Changes to a nanobody against a DUF4440 domain protein

An arginine in a surface loop, with hydrophobic side chains nearby, marked the site on this target, a DUF4440 domain-containing protein from Bacteroidota. Every structure and effect described here came from a computed prediction of the interface, not from measurement.

Target: MKNLFFYLTLVIISACSGSSTQEVIDTDLAFSELSASQGMNHAFLTYAHDSAVMLRKNHEPILGSRAMHELFNAPDSSFTLTWKPSYATIAQSGELAYTYGIYTLTAGQDTSFGTYVTIWKKTAQGWRWVLDSGNAGLGIKNQ

Starting nanobody: QVQLQESGGGLVQAGGSLRLSCAASGNSLGLDNMGWYRQAPGKEREFVAAIYFFDFASYADSVKGRFTISRDNAKNTVYLQMNSLKPEDTAVYYCASKQAGYWGQGTQVTVSS

Computed backbone of the complex, before any changes:
Amino acid sequence: MKNLFFYLTLVIISACSGSSTQEVIDTDLAFSELSASQGMNHAFLTYAHDSAVMLRKNHEPILGSRAMHELFNAPDSSFTLTWKPSYATIAQSGELAYTYGIYTLTAGQDTSFGTYVTIWKKTAQGWRWVLDSGNAGLGIKNQ
Amino acid sequence: QVQLQESGGGLVQAGGSLRLSCAASGNSLGLDNMGWYRQAPGKEREFVAAIYFFDFASYADSVKGRFTISRDNAKNTVYLQMNSLKPEDTAVYYCASKQAGYWGQGTQVTVSS
């Protein structure tokens, strides 16, 4: 009786888990799928946090919702950007996470690759990206 | 409003090189593609090169290996390095922002044989 009661208490506690690494992976994959289906600009605006920051080569940090709307303001079907997380982790408190991985960019007959990092914050509406950056190329394989 | 200004065109002998610049004014260049297009007399405007998010580049087959597009985000400027120029490269060259469909006025490139 006491051992069975203790086991049932443990199972109940386990059923009340918060945010998970798998939830962050699934969010980043959904972000990539939206980029594939409706374009990079739409996807980035949809998943952006109000305080989002974009880091670009040879540029100061680009800050906030107004700047994101200026950057991603119109559809562009001349290219497709998709990606897959190689890694995800979530803070113990469950409200901050990051993913990194490899992206694929296709434009006409040309395909290229690079690396990315995305930092995520949990909101009432789900995960939203607060910082994004990427670098073209994987080395001598990419031109 | 974004304004695009091309420069660097001119007359060059076949086999020579030119570097075109496209300077953007305003604050909305964005992270998206910028492109170069060209129009020869009596022909339709054709794609030459584009530079995309994360600085990936794409080229028309006729210019691959000879032309290089690049971007300096600190200067809001896109470049087209044109090497091994041929008479068939003679055209007015336009830069464009895909962000809002803005076009420059164009710069003449003339390649003599």
């Amino acid at each position: 009786m006491k051992n069975l009661f203790f086991y049932l208490t443990l199972v109940i506690i386990s059923a009340c888990s918060g945010s998970s690494t798998q939830e962050v992976i699934d969010t980043d994959l959904a972000f990539s799928e939206l980029s594939a289906s409706q374009g990079m600009n739409h996807a980035f605006l949809t998943y952006a946090h109000d305080s989002a920051v974009m880091l670009r080569k040879n540029h100061e940090p680009i800050l906030g919702s107004r700047a994101m709307h200026e950057l991603f303001n119109a559809p562009d079907s001349s290219f497709t950007l998709t990606w897959k997380p190689s890694y995800a982790t979530i803070a113990q408190s469950g409200e901050l996470a990051y993913t990194y991985g490899i992206y694929t960019l296709t434009a006409g007959q040309d395909t290229s690759f690079g690396t990315y990092v995305t930092i995520w914050k949990k909101t009432a509406q789900g995960w939203r990206w607060v910082l994004d950056s990427g670098n073209a190329g994987l080395g001598i394989k990419n031109q | 409003q974004v304004q695009l200004q091309e420069s660097g065109g001119g007359l060059v002998q076949a086999g020579g090189s030119l570097r075109l610049s496209c300077a953007a004014s305003g604050n909305s260049l964005g992270l998206d593609n910028m492109g170069w297009y060209r129009q020869a007399p009596g022909k339709e405007r054709e794609f030459v090169a584009a530079i995309y998010f994360f600085d990936f580049a794409s080229y028309a087959d006729s210019v691959k290996g000879r032309f290089t597009i690049s971007r300096d985000n600190a200067k809001n400027t896109v470049y087209l390095q044109m090497n091994s120029l041929k008479p068939e490269d003679t055209a007015v060259y336009y830069c464009a922002s895909k962000q809002a469909g803005y076009w420059g006025q164009g710069t003449q490139v003339t390649v003599s044989s």

Residues are numbered sequentially along each chain, not by an antibody scheme. At the start, the binder's L31 in CDR1 lay against that arginine, R56, while the aromatic residues of CDR2 covered neighbouring surface. Each step changed the incumbent, the best design up to then.

Step 1. F54N + K98R gave a probably better binder, by prediction. In CDR2, F54 had packed on the target's Y103, S133 and G134, whereas asparagine hydrogen-bonded to Y103 and S112, a sensible match for their hydroxyls. Position 98 in CDR3 only grazed the target with either side chain. The pose also shifted, so neither change could be credited alone. Both were carried forward.

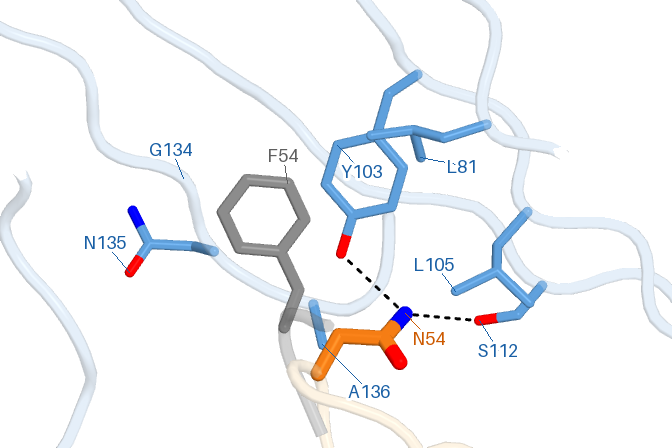
F54N near target Y103, S112 and G134, with the old side chain gray, the new one orange and target residues blue. Only one of the repeated predictions is pictured each time, with dashes for its possible hydrogen bonds; some don't hold up in repeat predictions, and the text doesn't count them.

Step 2. Against the incumbent, L31M + N33T + S58R was predicted to bind better. In CDR1, L31 no longer had a steady contact, but flexible methionine reached the target's M40, R56, L71 and F72. T33 kept a hydrogen bond to target D76 and added bonds to D76 and S78. In CDR2, S58 had hardly reached the target; arginine formed a salt bridge with D110, packed on A107 and bonded to its backbone. Any of these could have helped, and all were kept.

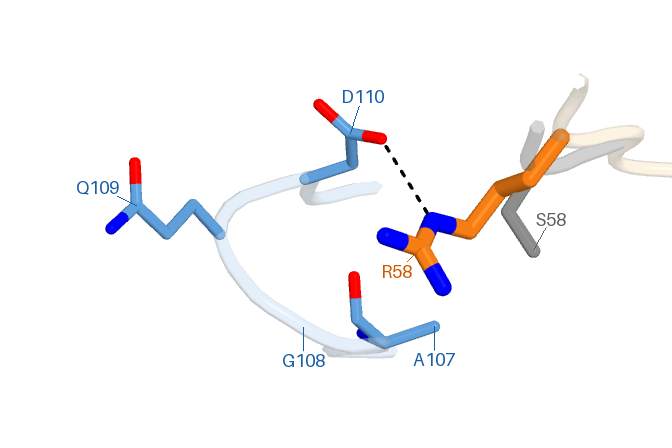
S58R beside target A107 to D110.

Step 3. F53Y + F56Y appeared, in the prediction, to impair binding greatly. Both CDR2 rings gained a hydroxyl. Y53 still packed on the target's M40, F79, L81 and L105, but lost the packing and backbone hydrogen bond that F53 had made with R56. Y56 lay on target D110 and S112 as before. A hydroxyl among hydrophobic residues may have been costly, though either change could have been responsible. The incumbent stayed.

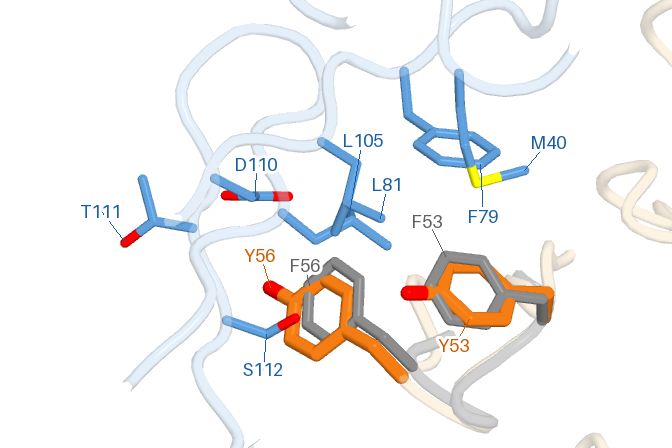
F53Y + F56Y with target M40, F79, L81, L105, D110 and S112.

Step 4. With F56P + R58E, predicted affinity fell sharply, and the pair was dropped. No reliable pose emerged, so the new contacts were unknown. Proline removed the ring lying on target D110 and S112 and would restrict the CDR2 backbone, while glutamate replaced the salt-bridge partner of D110 with a like charge.

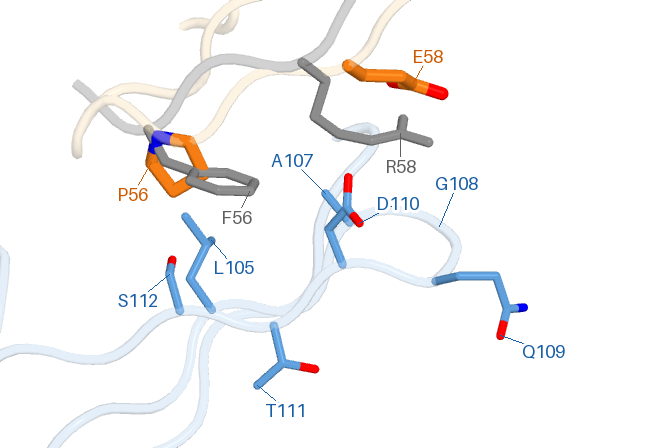
F56P + R58E near target A107, D110 and S112.

Step 5. With F56V + R98L in place, the binder plausibly bound far worse, as modelled. The smaller valine kept target S112 but lost D110. R98 had packed on target S78, which leucine only brushed. The binder's M31 also left M40 and R56, suggesting a wider disturbance that a new salt bridge from binder D32 to R56 did not offset. Neither change was kept.

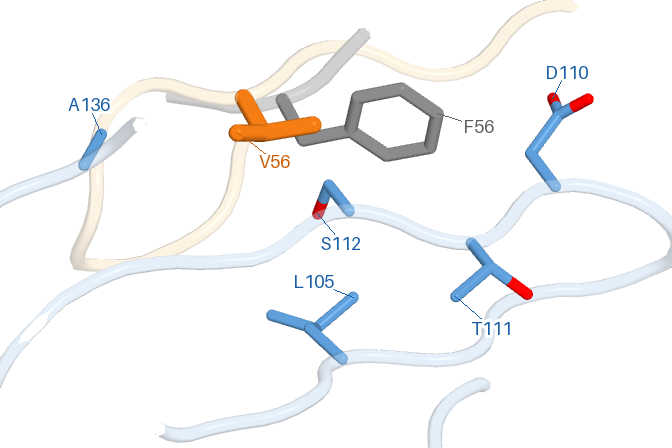
F56V near target L105, D110 and S112.

Step 6. F53H + R98L was rejected as probably a much worse binder, by prediction. The complex could not be placed with confidence. Histidine is smaller and more polar than phenylalanine, a doubtful fit for the target's M40, F79, L81 and L105. However, R98L had also featured in the previous decline and may have contributed.

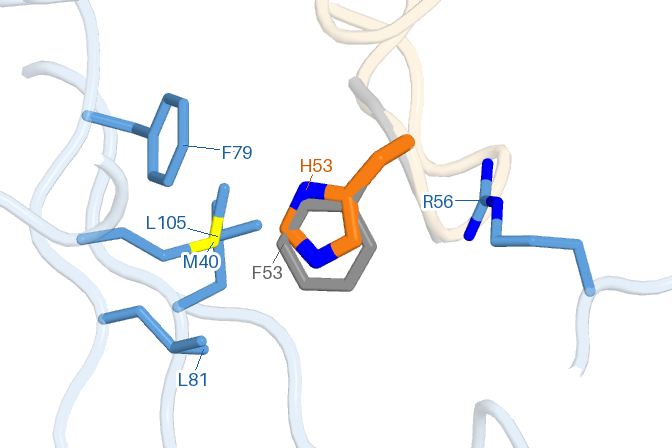
F53H laid onto the incumbent's pose, with target M40, R56, F79, L81 and L105.

Step 7. Compared with the incumbent, R58E + R98G was computed to bind far worse and was discarded. E58 sat close to the target's D110, turning attraction into likely repulsion, and the contacts with A107 were gone. G98 lost the packing on target S78 and only skimmed D76. The charge reversal was the more obvious explanation, though it was not isolated.

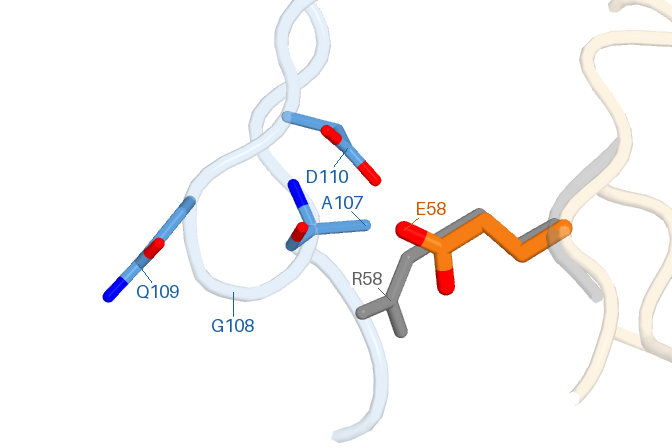
R58E beside target A107 to D110.

Step 8. G30S + F53Y + N54E appeared to have little effect on predicted binding, and the incumbent stood. In CDR1, S30 kept glycine's backbone bond to target R56 and added packing on it. Y53 left M40 and F79 but touched Y103, R56, L81 and L105. E54 exchanged the hydrogen bonds to Y103 and S112 for a salt bridge with R56 and packing on Y103 and G134 to A136. Tyrosine at 53 was therefore tolerable in this company: either its neighbours compensated, or F56Y had mattered more in step 3.

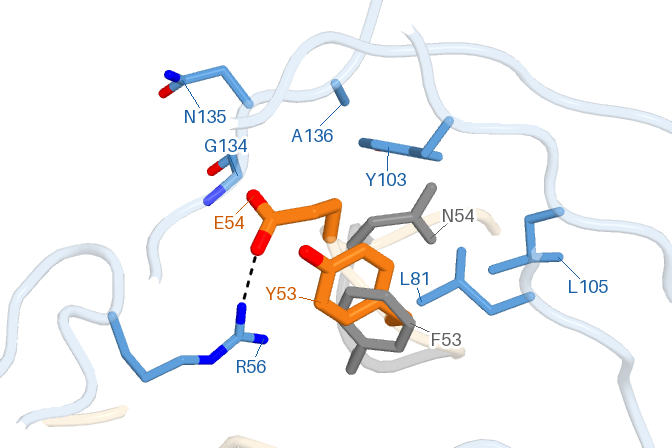
F53Y + N54E among target R56, L81, Y103, L105 and A136.

Step 9. When the binder carried T33A + D55N + R98Y, its expected affinity dropped steeply, and the changes were set aside. Alanine lacked the hydroxyl for bonding to target D76 and S78, asparagine neutralised the CDR2 partner of target K57, and tyrosine replaced the arginine lying on S78. Without a dependable pose, these costs could not be told apart.

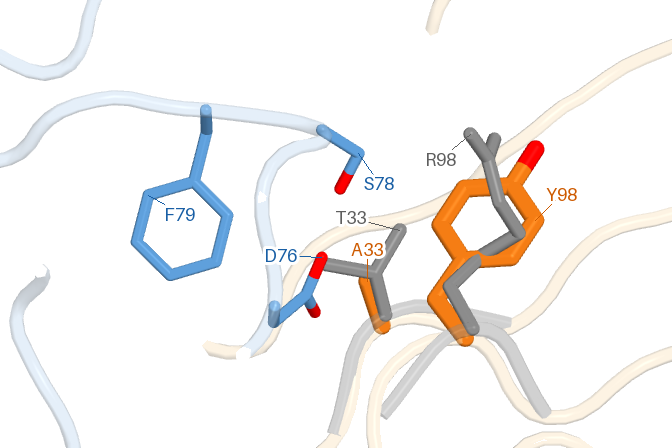
R98Y + T33A laid onto the incumbent's pose, with target D76, S78 and F79.

Step 10. With S28D + D32P in CDR1, the model suggested weaker binding, so the incumbent remained. Position 28 only brushed target H59 before and after. Proline removed an acid lying near target D76, which might have helped, but made no steady contact. Binder G30 lost its bond to R56 and M31 lost M40 and L71, perhaps because proline reshaped the loop.

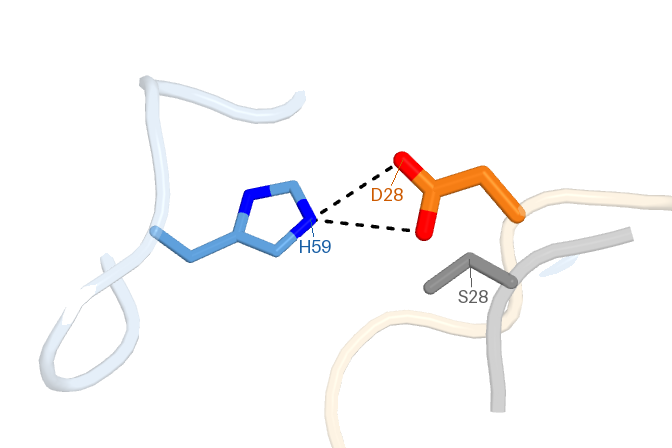
S28D beside target H59.

Step 11. M31F + Q99D was probably neutral for predicted binding and was not adopted. F31 covered the same target residues as methionine, plus M54, so this patch seemed to accept a ring. In CDR3, Q99 had bonded to the target's L71 backbone and packed on its A74; aspartate instead packed on D76 and S78 and hydrogen-bonded to S78. Binder T33 lost a bond to D76, and gains and losses may have cancelled.

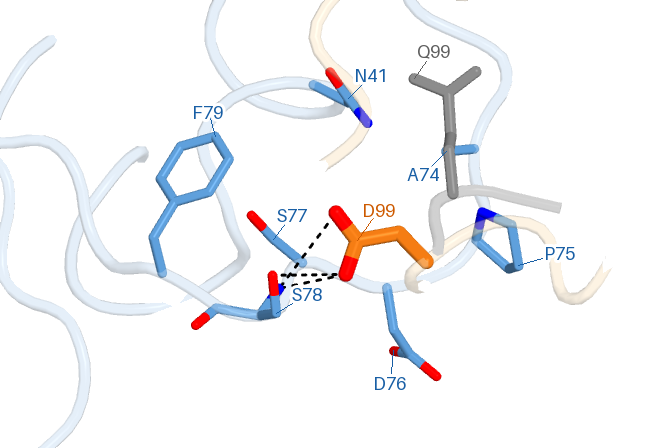
Q99D near target A74, D76 and S78.

Step 12. Relative to the incumbent, D55W + Q99A was predicted to bind much worse and went no further. Tryptophan put uncharged bulk in place of the salt bridge to target K57, and alanine lacked the amide and reach that Q99 had offered L71 and A74. The pose was too uncertain to show what replaced these contacts.

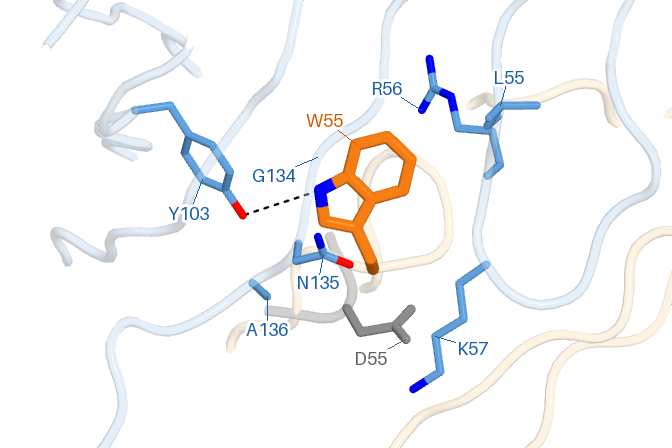
D55W near target R56, K57 and Y103.

Step 13. F53L + D55H appeared to damage predicted binding severely, and the incumbent held. Again there was no trustworthy pose. Leucine was hydrophobic but offered less surface than the ring spanning target M40, F79, L81 and L105, and histidine could not supply a negative charge for K57.

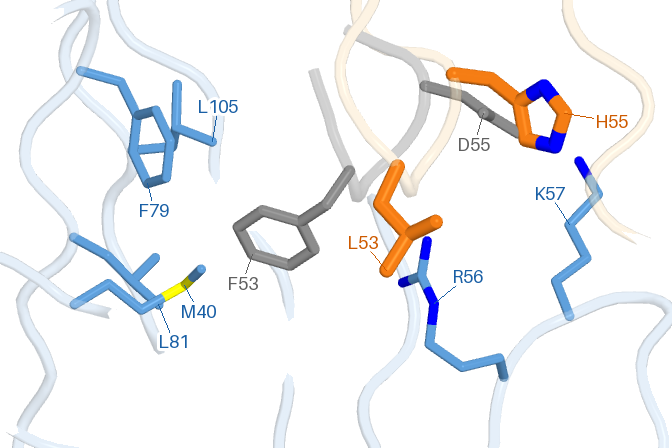
F53L + D55H laid onto the incumbent's pose, with target M40, K57, F79, L81 and L105.

Step 14. On introducing N27H + M31S, computed affinity fell, and neither change was retained. CDR1 position 27 stayed at the fringe, near target E70. S31 hydrogen-bonded to target R56 and still touched L71, but gave up M40 and F72, while binder G30 and F53 lost their backbone bonds to R56. Together with step 11, this suggested that position 31 needed hydrophobic bulk.

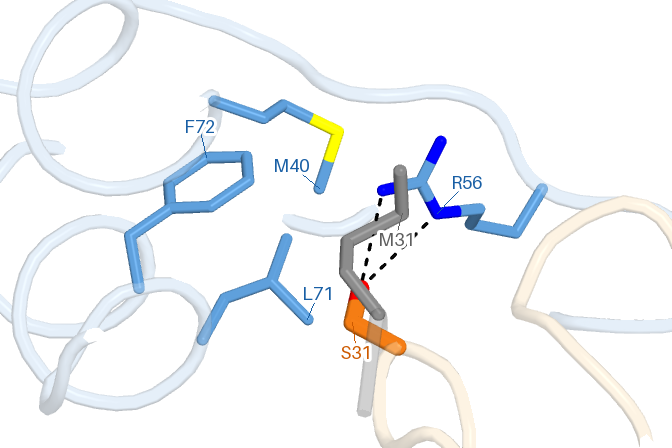
M31S with target M40, R56, L71 and F72.

Step 15. With G30I + A100G in place, the binder plausibly bound better in the model. G30 had offered a backbone bond to target R56; isoleucine instead packed on R56, H59 and I62, apparently filling space that glycine had left empty. In CDR3, A100 had made no steady contact and glycine made little, but neighbouring Q99 gained hydrogen bonds to the target's N41 and N73 backbone, possibly through added flexibility. The pair became the incumbent.

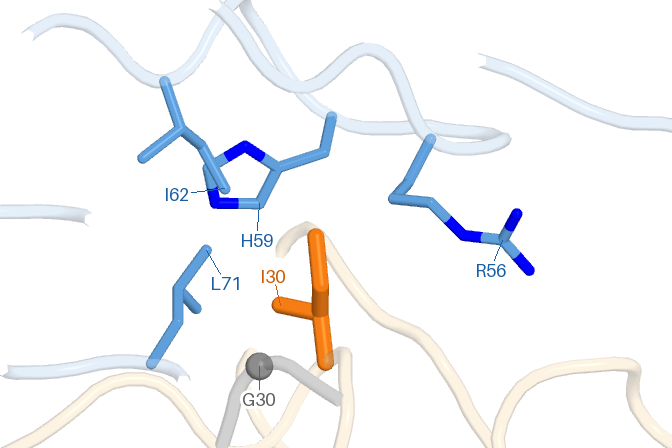
G30I against target R56, H59, I62 and L71.

Step 16. N54D + D55N + Q99W was, by prediction, probably a far worse binder and was left behind. No convincing pose was found. Moving the CDR2 charge along by one residue removed both the amide facing target Y103 and S112 and the acid facing K57. Tryptophan was also unlikely to reproduce the hydrogen bonds of Q99 to N41 and the nearby target backbone.

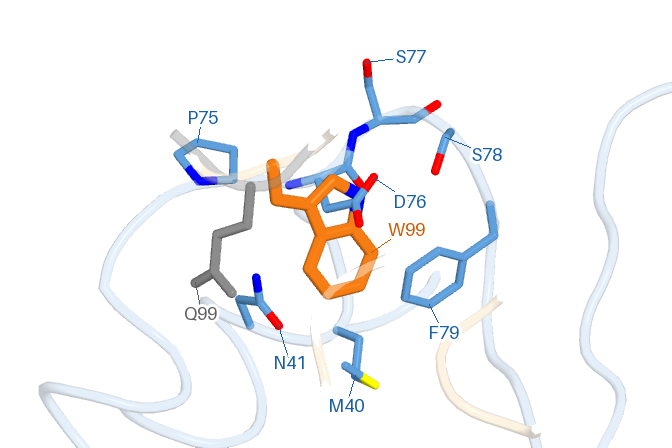
Q99W laid onto the incumbent's pose, with target N41, P75, D76 and S78.

Step 17. Beside the incumbent, T33I + F53W was expected to bind far worse and was not kept. I33 traded threonine's hydrogen bonds with target D76 and S78 for packing on F79. W53 kept the same partners as phenylalanine, so its contacts revealed no fault. The lost polar bonds were the clearer cost, though the larger ring may also have crowded the site.

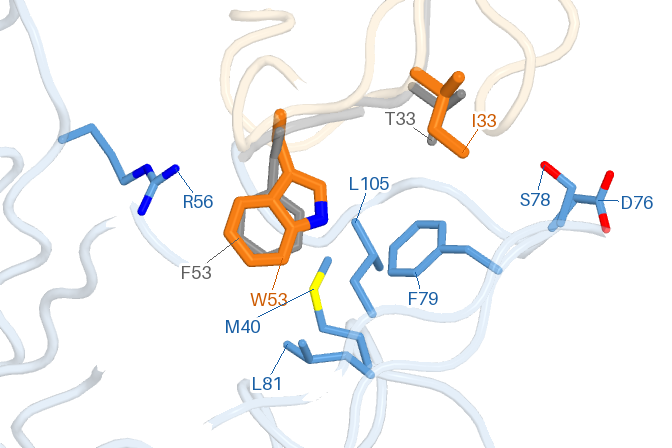
F53W + T33I with target M40, R56, D76, S78, F79 and L105.

The best design overall came from step 15. It carried G30I + L31M + N33T + F54N + S58R + K98R + A100G and was predicted to bind far better than the start, with a confidently modelled interface.

Final nanobody: QVQLQESGGGLVQAGGSLRLSCAASGNSLIMDTMGWYRQAPGKEREFVAAIYFNDFARYADSVKGRFTISRDNAKNTVYLQMNSLKPEDTAVYYCASRQGGYWGQGTQVTVSS

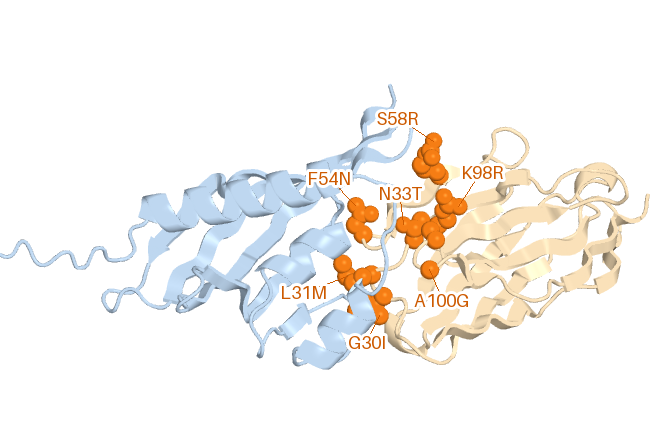
The final complex, with the target pale blue, the binder pale orange and side chains that differ from the start as orange spheres.

Because changes always came in groups, the preferences at single positions were inferences. The predictions favored a hydrophobic centre around target R56: isoleucine at binder position 30 against H59 and I62, methionine or phenylalanine at 31 against M40, L71 and F72, and phenylalanine at 53 against F79, L81 and L105. The binder's Y52 and F56 extended the packing toward A107 and S112.

Around that centre, they favored matched polar partners: binder D55 for target K57, R58 for D110, T33 for D76 and S78, N54 for Y103 and S112, and Q99 for N41 and the nearby backbone. The binder's framework residues 72 to 74 bonded to the target's K57 and N58 at both start and finish. Predicted binding was poorer in designs with an acid at 58, a small polar residue at 31, proline at 32, or no hydroxyl at 33. It was also far poorer in every design that replaced D55, F56 or R98, although the modest contacts of R98 did not explain why that residue should matter.